# Fitting a small helical binder to an acetyltransferase

A tryptophan on one of the target's helices marks this site, with a tyrosine, a phenylalanine and several acidic residues nearby. The target is a ribosomal protein N-acetylase from Pseudomonadota, and the binder is a 66-residue, three-helix miniprotein. Nothing here is measured in a lab: every structure and every effect comes from computation.

Target sequence: MTITLRAVTHSNYEDVCDLEVLEEQKEFVADNTWSIVEASFNPHYQTRAIYNDDELVGFIMWVPETDTRVSIWRLMIHYTQQQKGYGKQAIMLAIEEIKQISTVSEIEVCYDTENVQISKFYQKLGFVEEGMDEDGDDMLAVLKV

Starting binder: MSKFRLRLIRYRVSDREAQKKIRALLREYLDIKFGEEENGHSSDESREREEEIIEEIEELLEEHEN

The two are predicted to dock like this:
């Protein structure tokens, strides 16, 4: 078992678009098709398909907020593949890619406060909660790198 | 293009028929874009259809956005 991040390409985008979360999670997770279209208008947005060996298991997207801050906007794991640590490993791989950008000093994540498990995961990685977003819907947390 | 800087489309459109139409249009848009990537070219027809798709999505959002 080896988790990797790969580009979204002509050969895998259909499968990425078909990934689903549980019905109750759909209110909290953006549609991958929408995210990929959004990225097509924003050349600095970074999208990745998440693979366990050669099996597609998820999707992750991050965006530059400023020259020094990058925000991870999307992370989802296909519902049959959840609870195996793939999301944690994908986040860790994304952080390593983002750190290669010489001007970046902060990585931001946002999450629903009802998602206690993800909050604890980010805290263990060293993210410090900074407060709710403008709409009051999500918690923002920042990792200094 | 500003309408595609959306993080959570499901919050913005509750009409299920509109959601289906928007999703189908988004998928068609990606089919065109990734077809262009595979072939290394884009045609005037492809670019025209991409623009039409975006306009149709914008209209549906204006009609149905909460």
């Amino acid at each position: 078992m080896t988790i990797t991040l790969r580009a979204v390409t002509h050969s895998n985008y259909e499968d990425v678009c078909d990934l689903e979360v549980l019905e109750e999670q759909k209110e909290f997770v953006a549609d991958n098709t929408w995210s990929i279209v959004e990225a097509s208008f924003n050349p600095h947005y970074q999208t990745r398909a998440i693979y366990n060996d050669d099996e597609l298991v998820g999707f992750i997207m991050w965006v530059p907020e400023t020259d020094t801050r990058v925000s991870i906007w999307r992370l989802m794991i296909h519902y049959t593949q959840q609870q195996k640590g793939y999301g944690k490993q994908a986040i860790m791989l994304a952080i390593e890619e983002i750190k290669q950008i010489s001007t970046v000093s902060e990585i931001e994540v946002c999450y629903d406060t009802e998602n206690v498990q993800i909050s604890k995961f980010y805290q263990k990685l060293g993210f410090v909660e900074e407060g709710m977003d403008e709409d009051g819907d999500d918690m923002l947390a920042v990792l200094k790198v | 293009m500003s309408k595609f800087r959306l993080r959570l489309i499901r919050y913005r459109v509750s009409d299920r028929e509109a959601q289906k139409k928007i999703r189908a249009l988004l998928r068609e848009y990606l089919d065109i874009k990734f077809g262009e990537e595979e072939n290394g070219h884009s045609s005037d027809e492809s670019r025209e259809r991409e623009e039409e798709i975006i306009e149709e999505i914008e209209e549906l959002l204006e009609e149905h956005e909460n």

The tryptophan is the target's W34. Mutations always refer to the binder, and each step is compared with the current lead, the best design so far, which is initially the starting binder.

## 1. What do I22T and F34M do?

Prediction: The pair is deleterious. In binder helix 2, I22 rests against target W34, which the smaller, more polar threonine only grazes. Methionine at binder position 34 keeps target T9, H10 and Y13 but lets go of V8 and I36. The pose shifts, and neither mutation can be singled out.

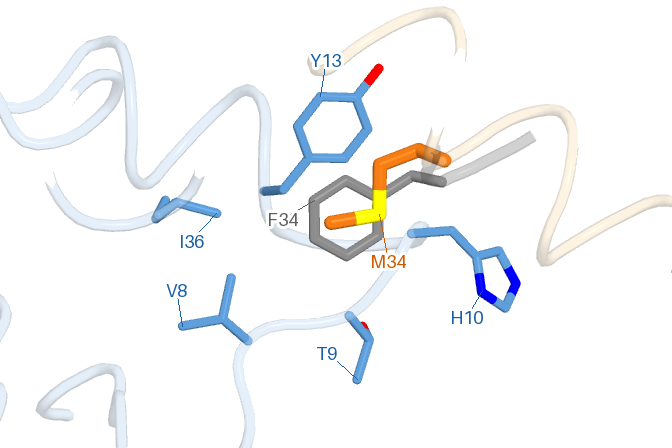
F34M beside target V8, T9, H10, Y13 and I36, with the old side chain gray, the new one orange and target residues blue, as in all close-ups. Throughout, dashed lines are the polar contacts of just the one model drawn; only those that persist from model to model count as bonds in the text.

## 2. How do R7M and L26R fare?

Prediction: They come out far behind, with no reliable binding pose. R7, in binder helix 1, has no lasting contact to lose, but L26 in helix 2 lies against target W34 and V37. Putting a charge on that hydrophobic surface is the likelier problem.

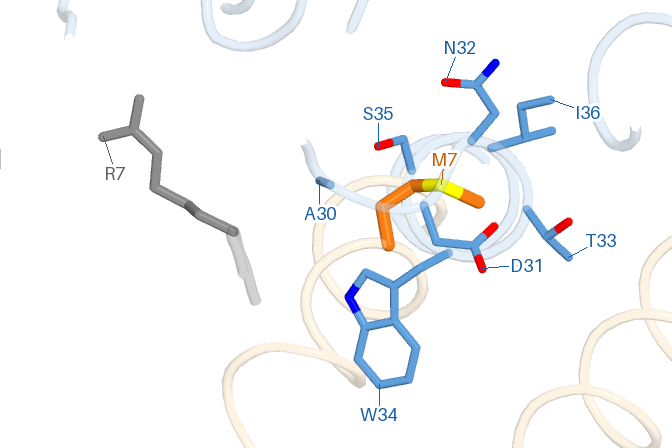
R7M, with the variant laid onto the earlier pose, near target residues A30 to I36.

## 3. What follows from F4Y and L26F?

Prediction: The variant falls behind. Binder position 4 makes no consistent contact with either ring. F26 still meets target W34 and V37, but the pose moves and binder R10 arrives at W34. The bulkier side chain may fit less well, though the contacts show no clear loss.

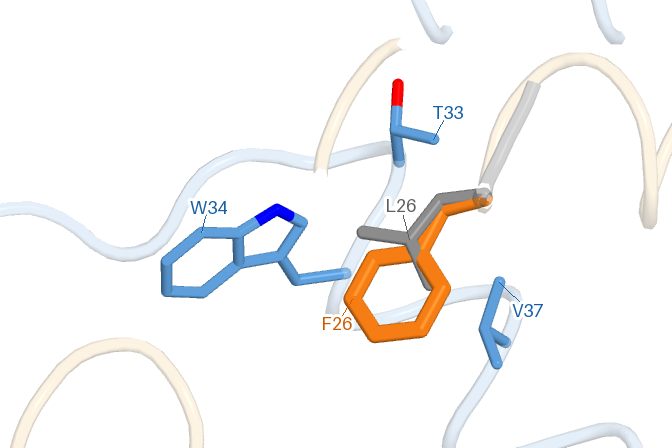
L26F next to target T33, W34 and V37.

## 4. What happens with R7M and K33F?

Prediction: The pair is beneficial and becomes the current lead. Two charged residues without regular partners give way to hydrophobic ones: M7 settles on target W34, and F33, in helix 2, on target S40. In the shifted pose, binder L8 and Y11 also reach W34, while F4 meets target E38.

Covering the tryptophan's broad ring plausibly helps, although neither mutation is tested alone. The presence of R7M here strengthens the suspicion against L26R in step 2.

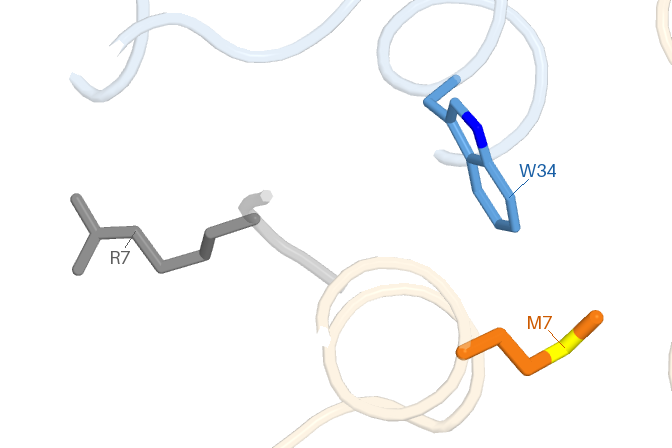
R7M at target W34, with the old binder laid onto the new pose.

## 5. What is the effect of D31G and F34L?

Prediction: This design comes out ahead and takes over as the current lead. Binder D31 sits near target E14, an unfavorable pairing of negative charges. Glycine removes that charge and still hydrogen-bonds to target Y13, through its backbone. Binder R27 gains hydrogen bonds to target Y13 and C17, and F4 reaches W34, while Y29 and I54 slip off target F41.

L34 touches the same target residues as M34 in step 1, so relief of repulsion is an appealing, though unproven, explanation.

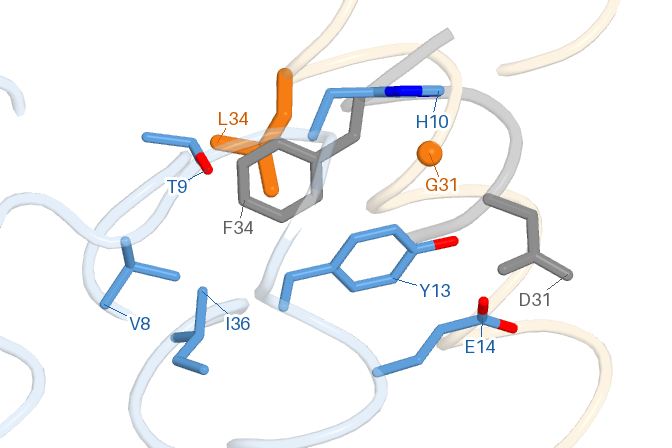
F34L and D31G near target V8, T9, H10, Y13, E14 and I36.

## 6. Where do L30A and G31A leave the design?

Prediction: Far behind the current lead. L30, in the middle of binder helix 2, spans target Y13, I36 and V37, whereas alanine reaches only Y13. A31 touches that tyrosine too but loses the backbone hydrogen bond. An underfilled hydrophobic patch probably outweighs the contacts gained with target V8 and F41.

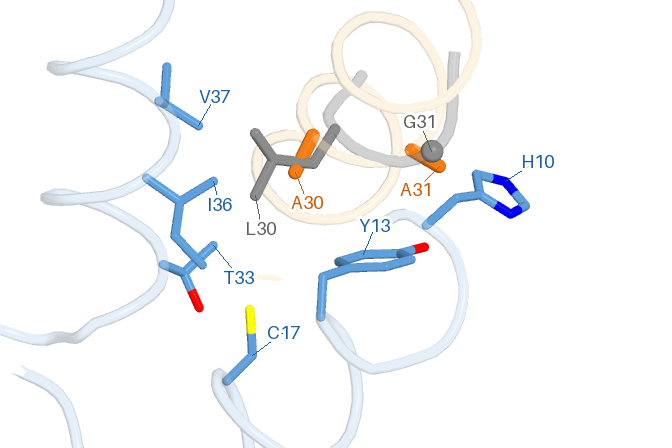
L30A and G31A among target H10, Y13, C17, T33, I36 and V37.

## 7. How do Y11R and G31W compare?

Prediction: Together they are deleterious. W31 adds packing and backbone hydrogen bonds with target H10 and Y13. In helix 1, however, R11 abandons the tyrosine's contact with target W34, and binder F4 loses W34, V37 and E38. That loosening may cost more than the new ring supplies, even with binder I22 now on W34.

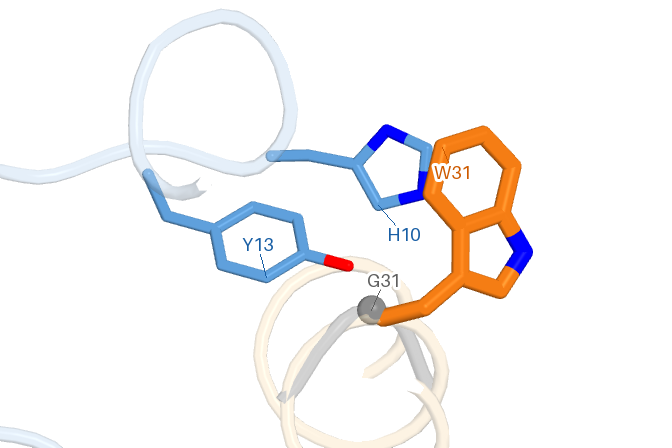
G31W beside target H10 and Y13.

## 8. What comes of L30V and E38D?

Prediction: The design drops behind. Each side chain is a carbon shorter. V30 no longer reaches target V37, and binder D38 keeps the hydrogen bond to the backbone of target H10 but stops packing against that residue. Binder G31 also loses its bond to target Y13. Reach appears to matter even when the chemistry is conserved.

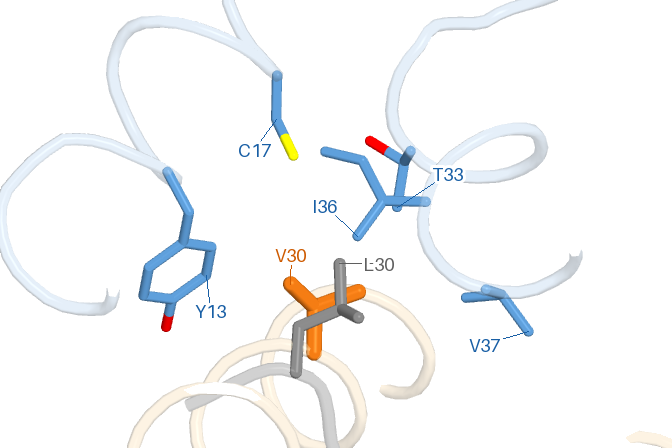
L30V near target Y13, C17, T33, I36 and V37.

## 9. What do F4Y and R5K change?

Prediction: Their combined effect is deleterious. Binder F4 lies across target W34, V37, E38 and F41, and tyrosine retains only F41, perhaps because its hydroxyl is awkward to bury. Lysine keeps the positive charge of R5 but not its salt bridge to target E38.

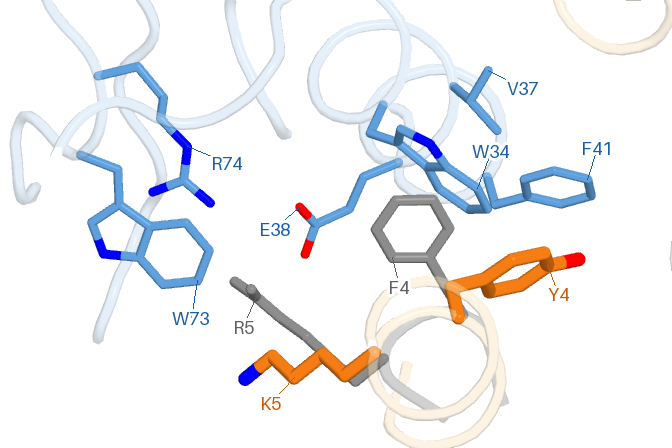
F4Y and R5K near target W34, V37, E38, F41, W73 and R74.

## 10. How do L26M and E38V turn out?

Prediction: They come out behind. M26 touches target T33, W34 and V37, just as leucine does. The visible loss is at binder position 38, where valine's side chain cannot hydrogen-bond to the backbone of target H10 and hardly meets that residue. Methionine's flexibility could also carry a cost.

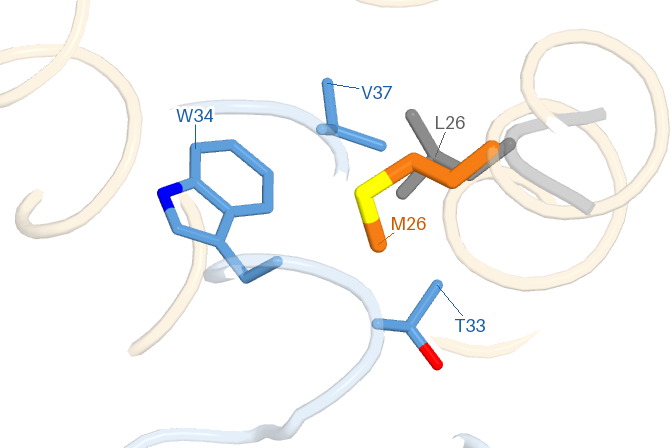
L26M against target T33, W34 and V37.

## 11. What results from L8G and R27D?

Prediction: The pair is strongly deleterious. Glycine strips away most of binder position 8's contact with target W34 and may weaken helix 1. In helix 2, R27 forms a salt bridge with target D18 and contacts C17; aspartate loses both and brings negative charge to an acidic area. The pose shifts and binder E38 leaves target H10. Binder R23 takes over the bridge to D18, apparently without making up the difference.

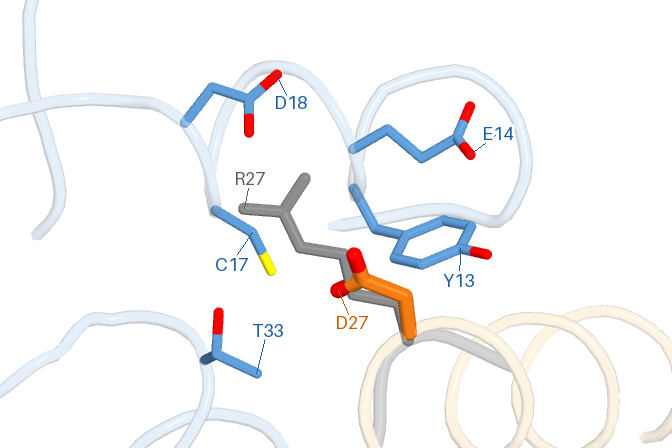
R27D near target Y13, E14, C17, D18 and T33.

## 12. What happens with R5Y and L8R?

Prediction: The current lead stays ahead. Y5 gives up the salt bridge to target E38, and R8 forms its own while still lying on W34. However, R8 also approaches the positively charged target R74, and binder F4 loses touch with target E38. The relocated bridge may come at the price of repulsion.

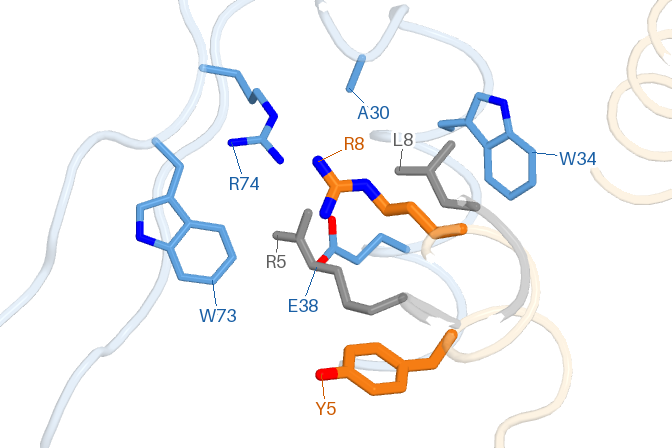
L8R and R5Y near target A30, W34, E38, W73 and R74.

## 13. How do L8N and L30F fare?

Prediction: They are severely deleterious, and no trustworthy pose emerges. Polar asparagine replaces a leucine that covers target W34, while phenylalanine may be too bulky for the space by target Y13, I36 and V37. Without a pose, both explanations remain guesses.

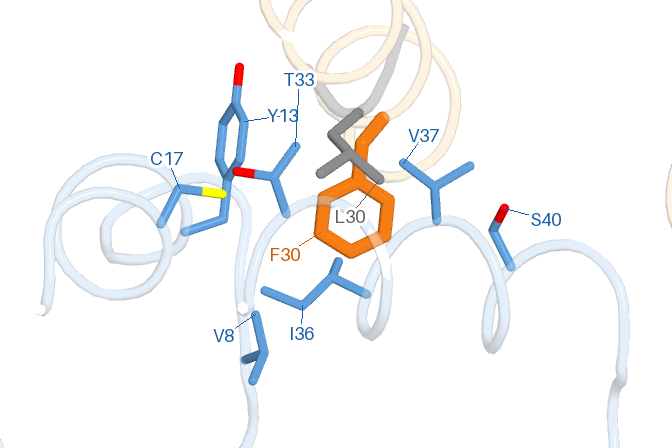
L30F among target V8, Y13, C17, T33, I36, V37 and S40.

## 14. What is the effect of L8G and L30R?

Prediction: The variant lands far behind, lacking a dependable pose. Glycine offers target W34 no side chain, and arginine would put a charge against the hydrophobic I36 and V37. L8G still allows a pose in step 11, which suggests that L30R adds damage of its own.

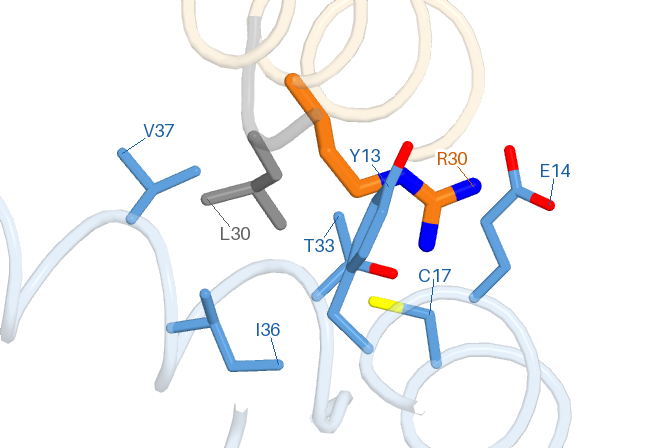
L30R among target Y13, E14, C17, T33, I36 and V37.

## 15. What follows from F4L and R5W?

Prediction: This combination is deleterious. L4 preserves packing on target W34, V37 and F41, though not on E38. W5 finds no stable partner and forfeits the salt bridge to target E38, which is the more obvious loss.

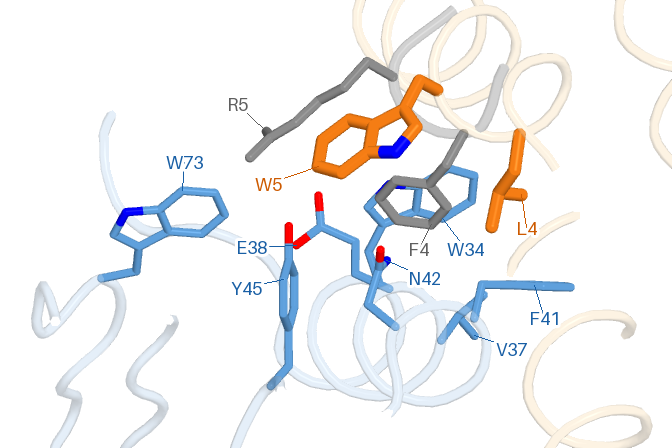
F4L and R5W near target W34, V37, E38, F41, N42, Y45 and W73.

## 16. What do F33M and I54L do?

Prediction: They put the design behind. M33 still rests on target S40, and I54, in binder helix 3, has only a glancing contact with target F41 to lose. Nearby, binder Y29 loses both its packing and its hydrogen bond with S40, so the mutations may act indirectly by unsettling this tyrosine.

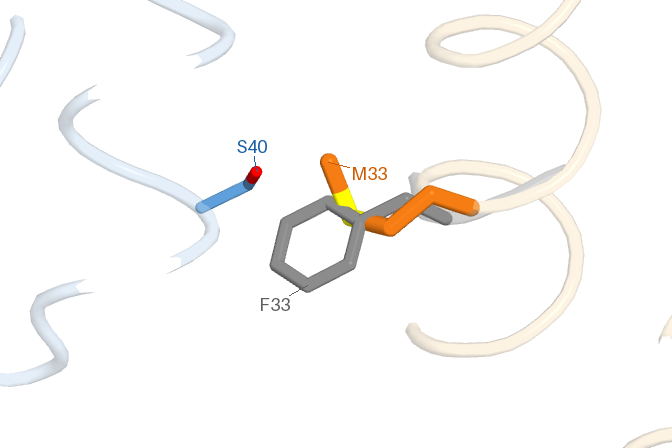
F33M beside target S40.

## 17. How do F4L and R27Y compare?

Prediction: The design comes out ahead and becomes the current lead. Y27 trades the salt bridge with target D18 for a hydrogen bond, keeps the backbone bond to Y13, and lays its ring against E14, C17 and T33. Binder R23 now hydrogen-bonds to target T33 and the backbone of C17. L4 holds target W34, V37 and E38, while binder Y29 picks up F41.

Tyrosine's mix of flat surface and polar tip seems well suited here, but F4L may contribute too.

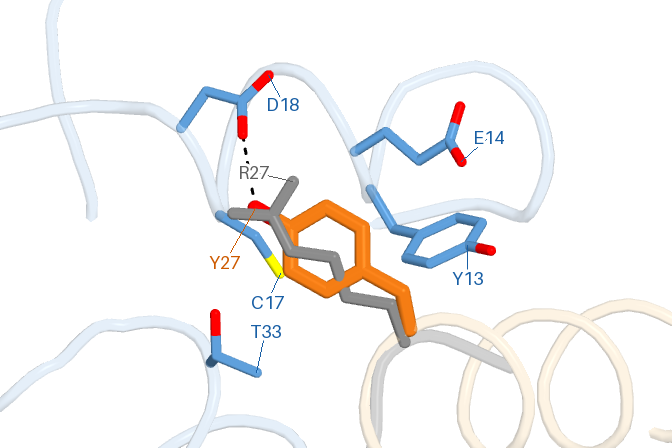
R27Y near target Y13, E14, C17, D18 and T33.

## 18. What comes of Y27R and E38D?

Prediction: The pair is deleterious. R27 restores the salt bridge to target D18 but gives up packing on E14 and T33, and binder R23 loses its hydrogen bonds to C17 and T33. Binder D38 scarcely reaches target H10. The result fits a preference for tyrosine at 27, although the shortened acid could also explain it.

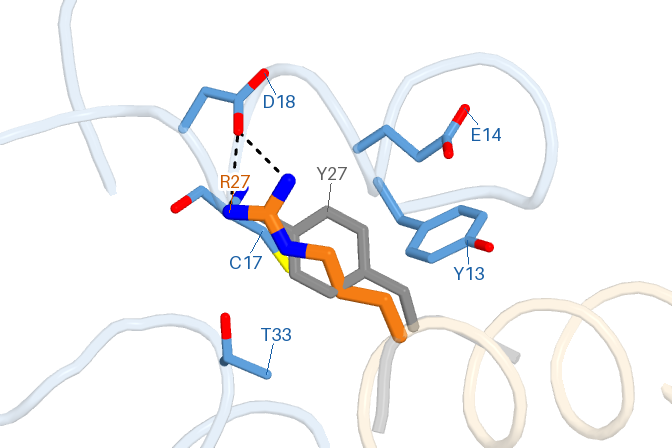
Y27R near target Y13, E14, C17, D18 and T33.

## What this target wants from a binder

The best design is that of step 17, carrying F4L, R7M, R27Y, D31G, K33F and F34L. It comes out far ahead of the starting binder, with a confidently predicted interface.

Final binder: MSKLRLMLIRYRVSDREAQKKIRALLYEYLGIFLGEEENGHSSDESREREEEIIEEIEELLEEHEN

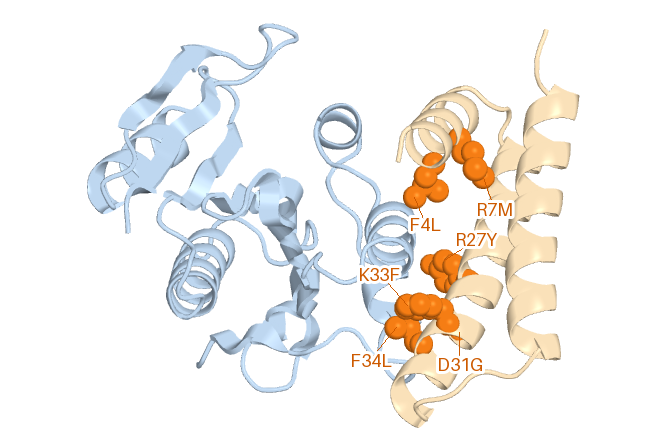
The final complex, with the target pale blue, the binder pale orange and the side chains that differ from the start as orange spheres.

Because mutations come in pairs, individual preferences are inferences. The predictions favor hydrophobic cover for target W34, supplied by binder L4, M7, L8, Y11 and L26. They also favor leucine at binder position 30, against target Y13, I36 and V37; every variant with a smaller, larger or charged replacement falls behind.

Around that core, they favor binder Y27 by target C17 and D18, G31 by target Y13, L34 by target T9 and H10, and F33 with Y29 over target S40. Binder R5 suits the acidic target E38, and a full-length glutamate at binder position 38 reaches the backbone of target H10.

The changes to avoid, on these predictions, are charge at binder positions 26 and 30, glycine or polar residues at 8, and acidic side chains facing target E14 and D18.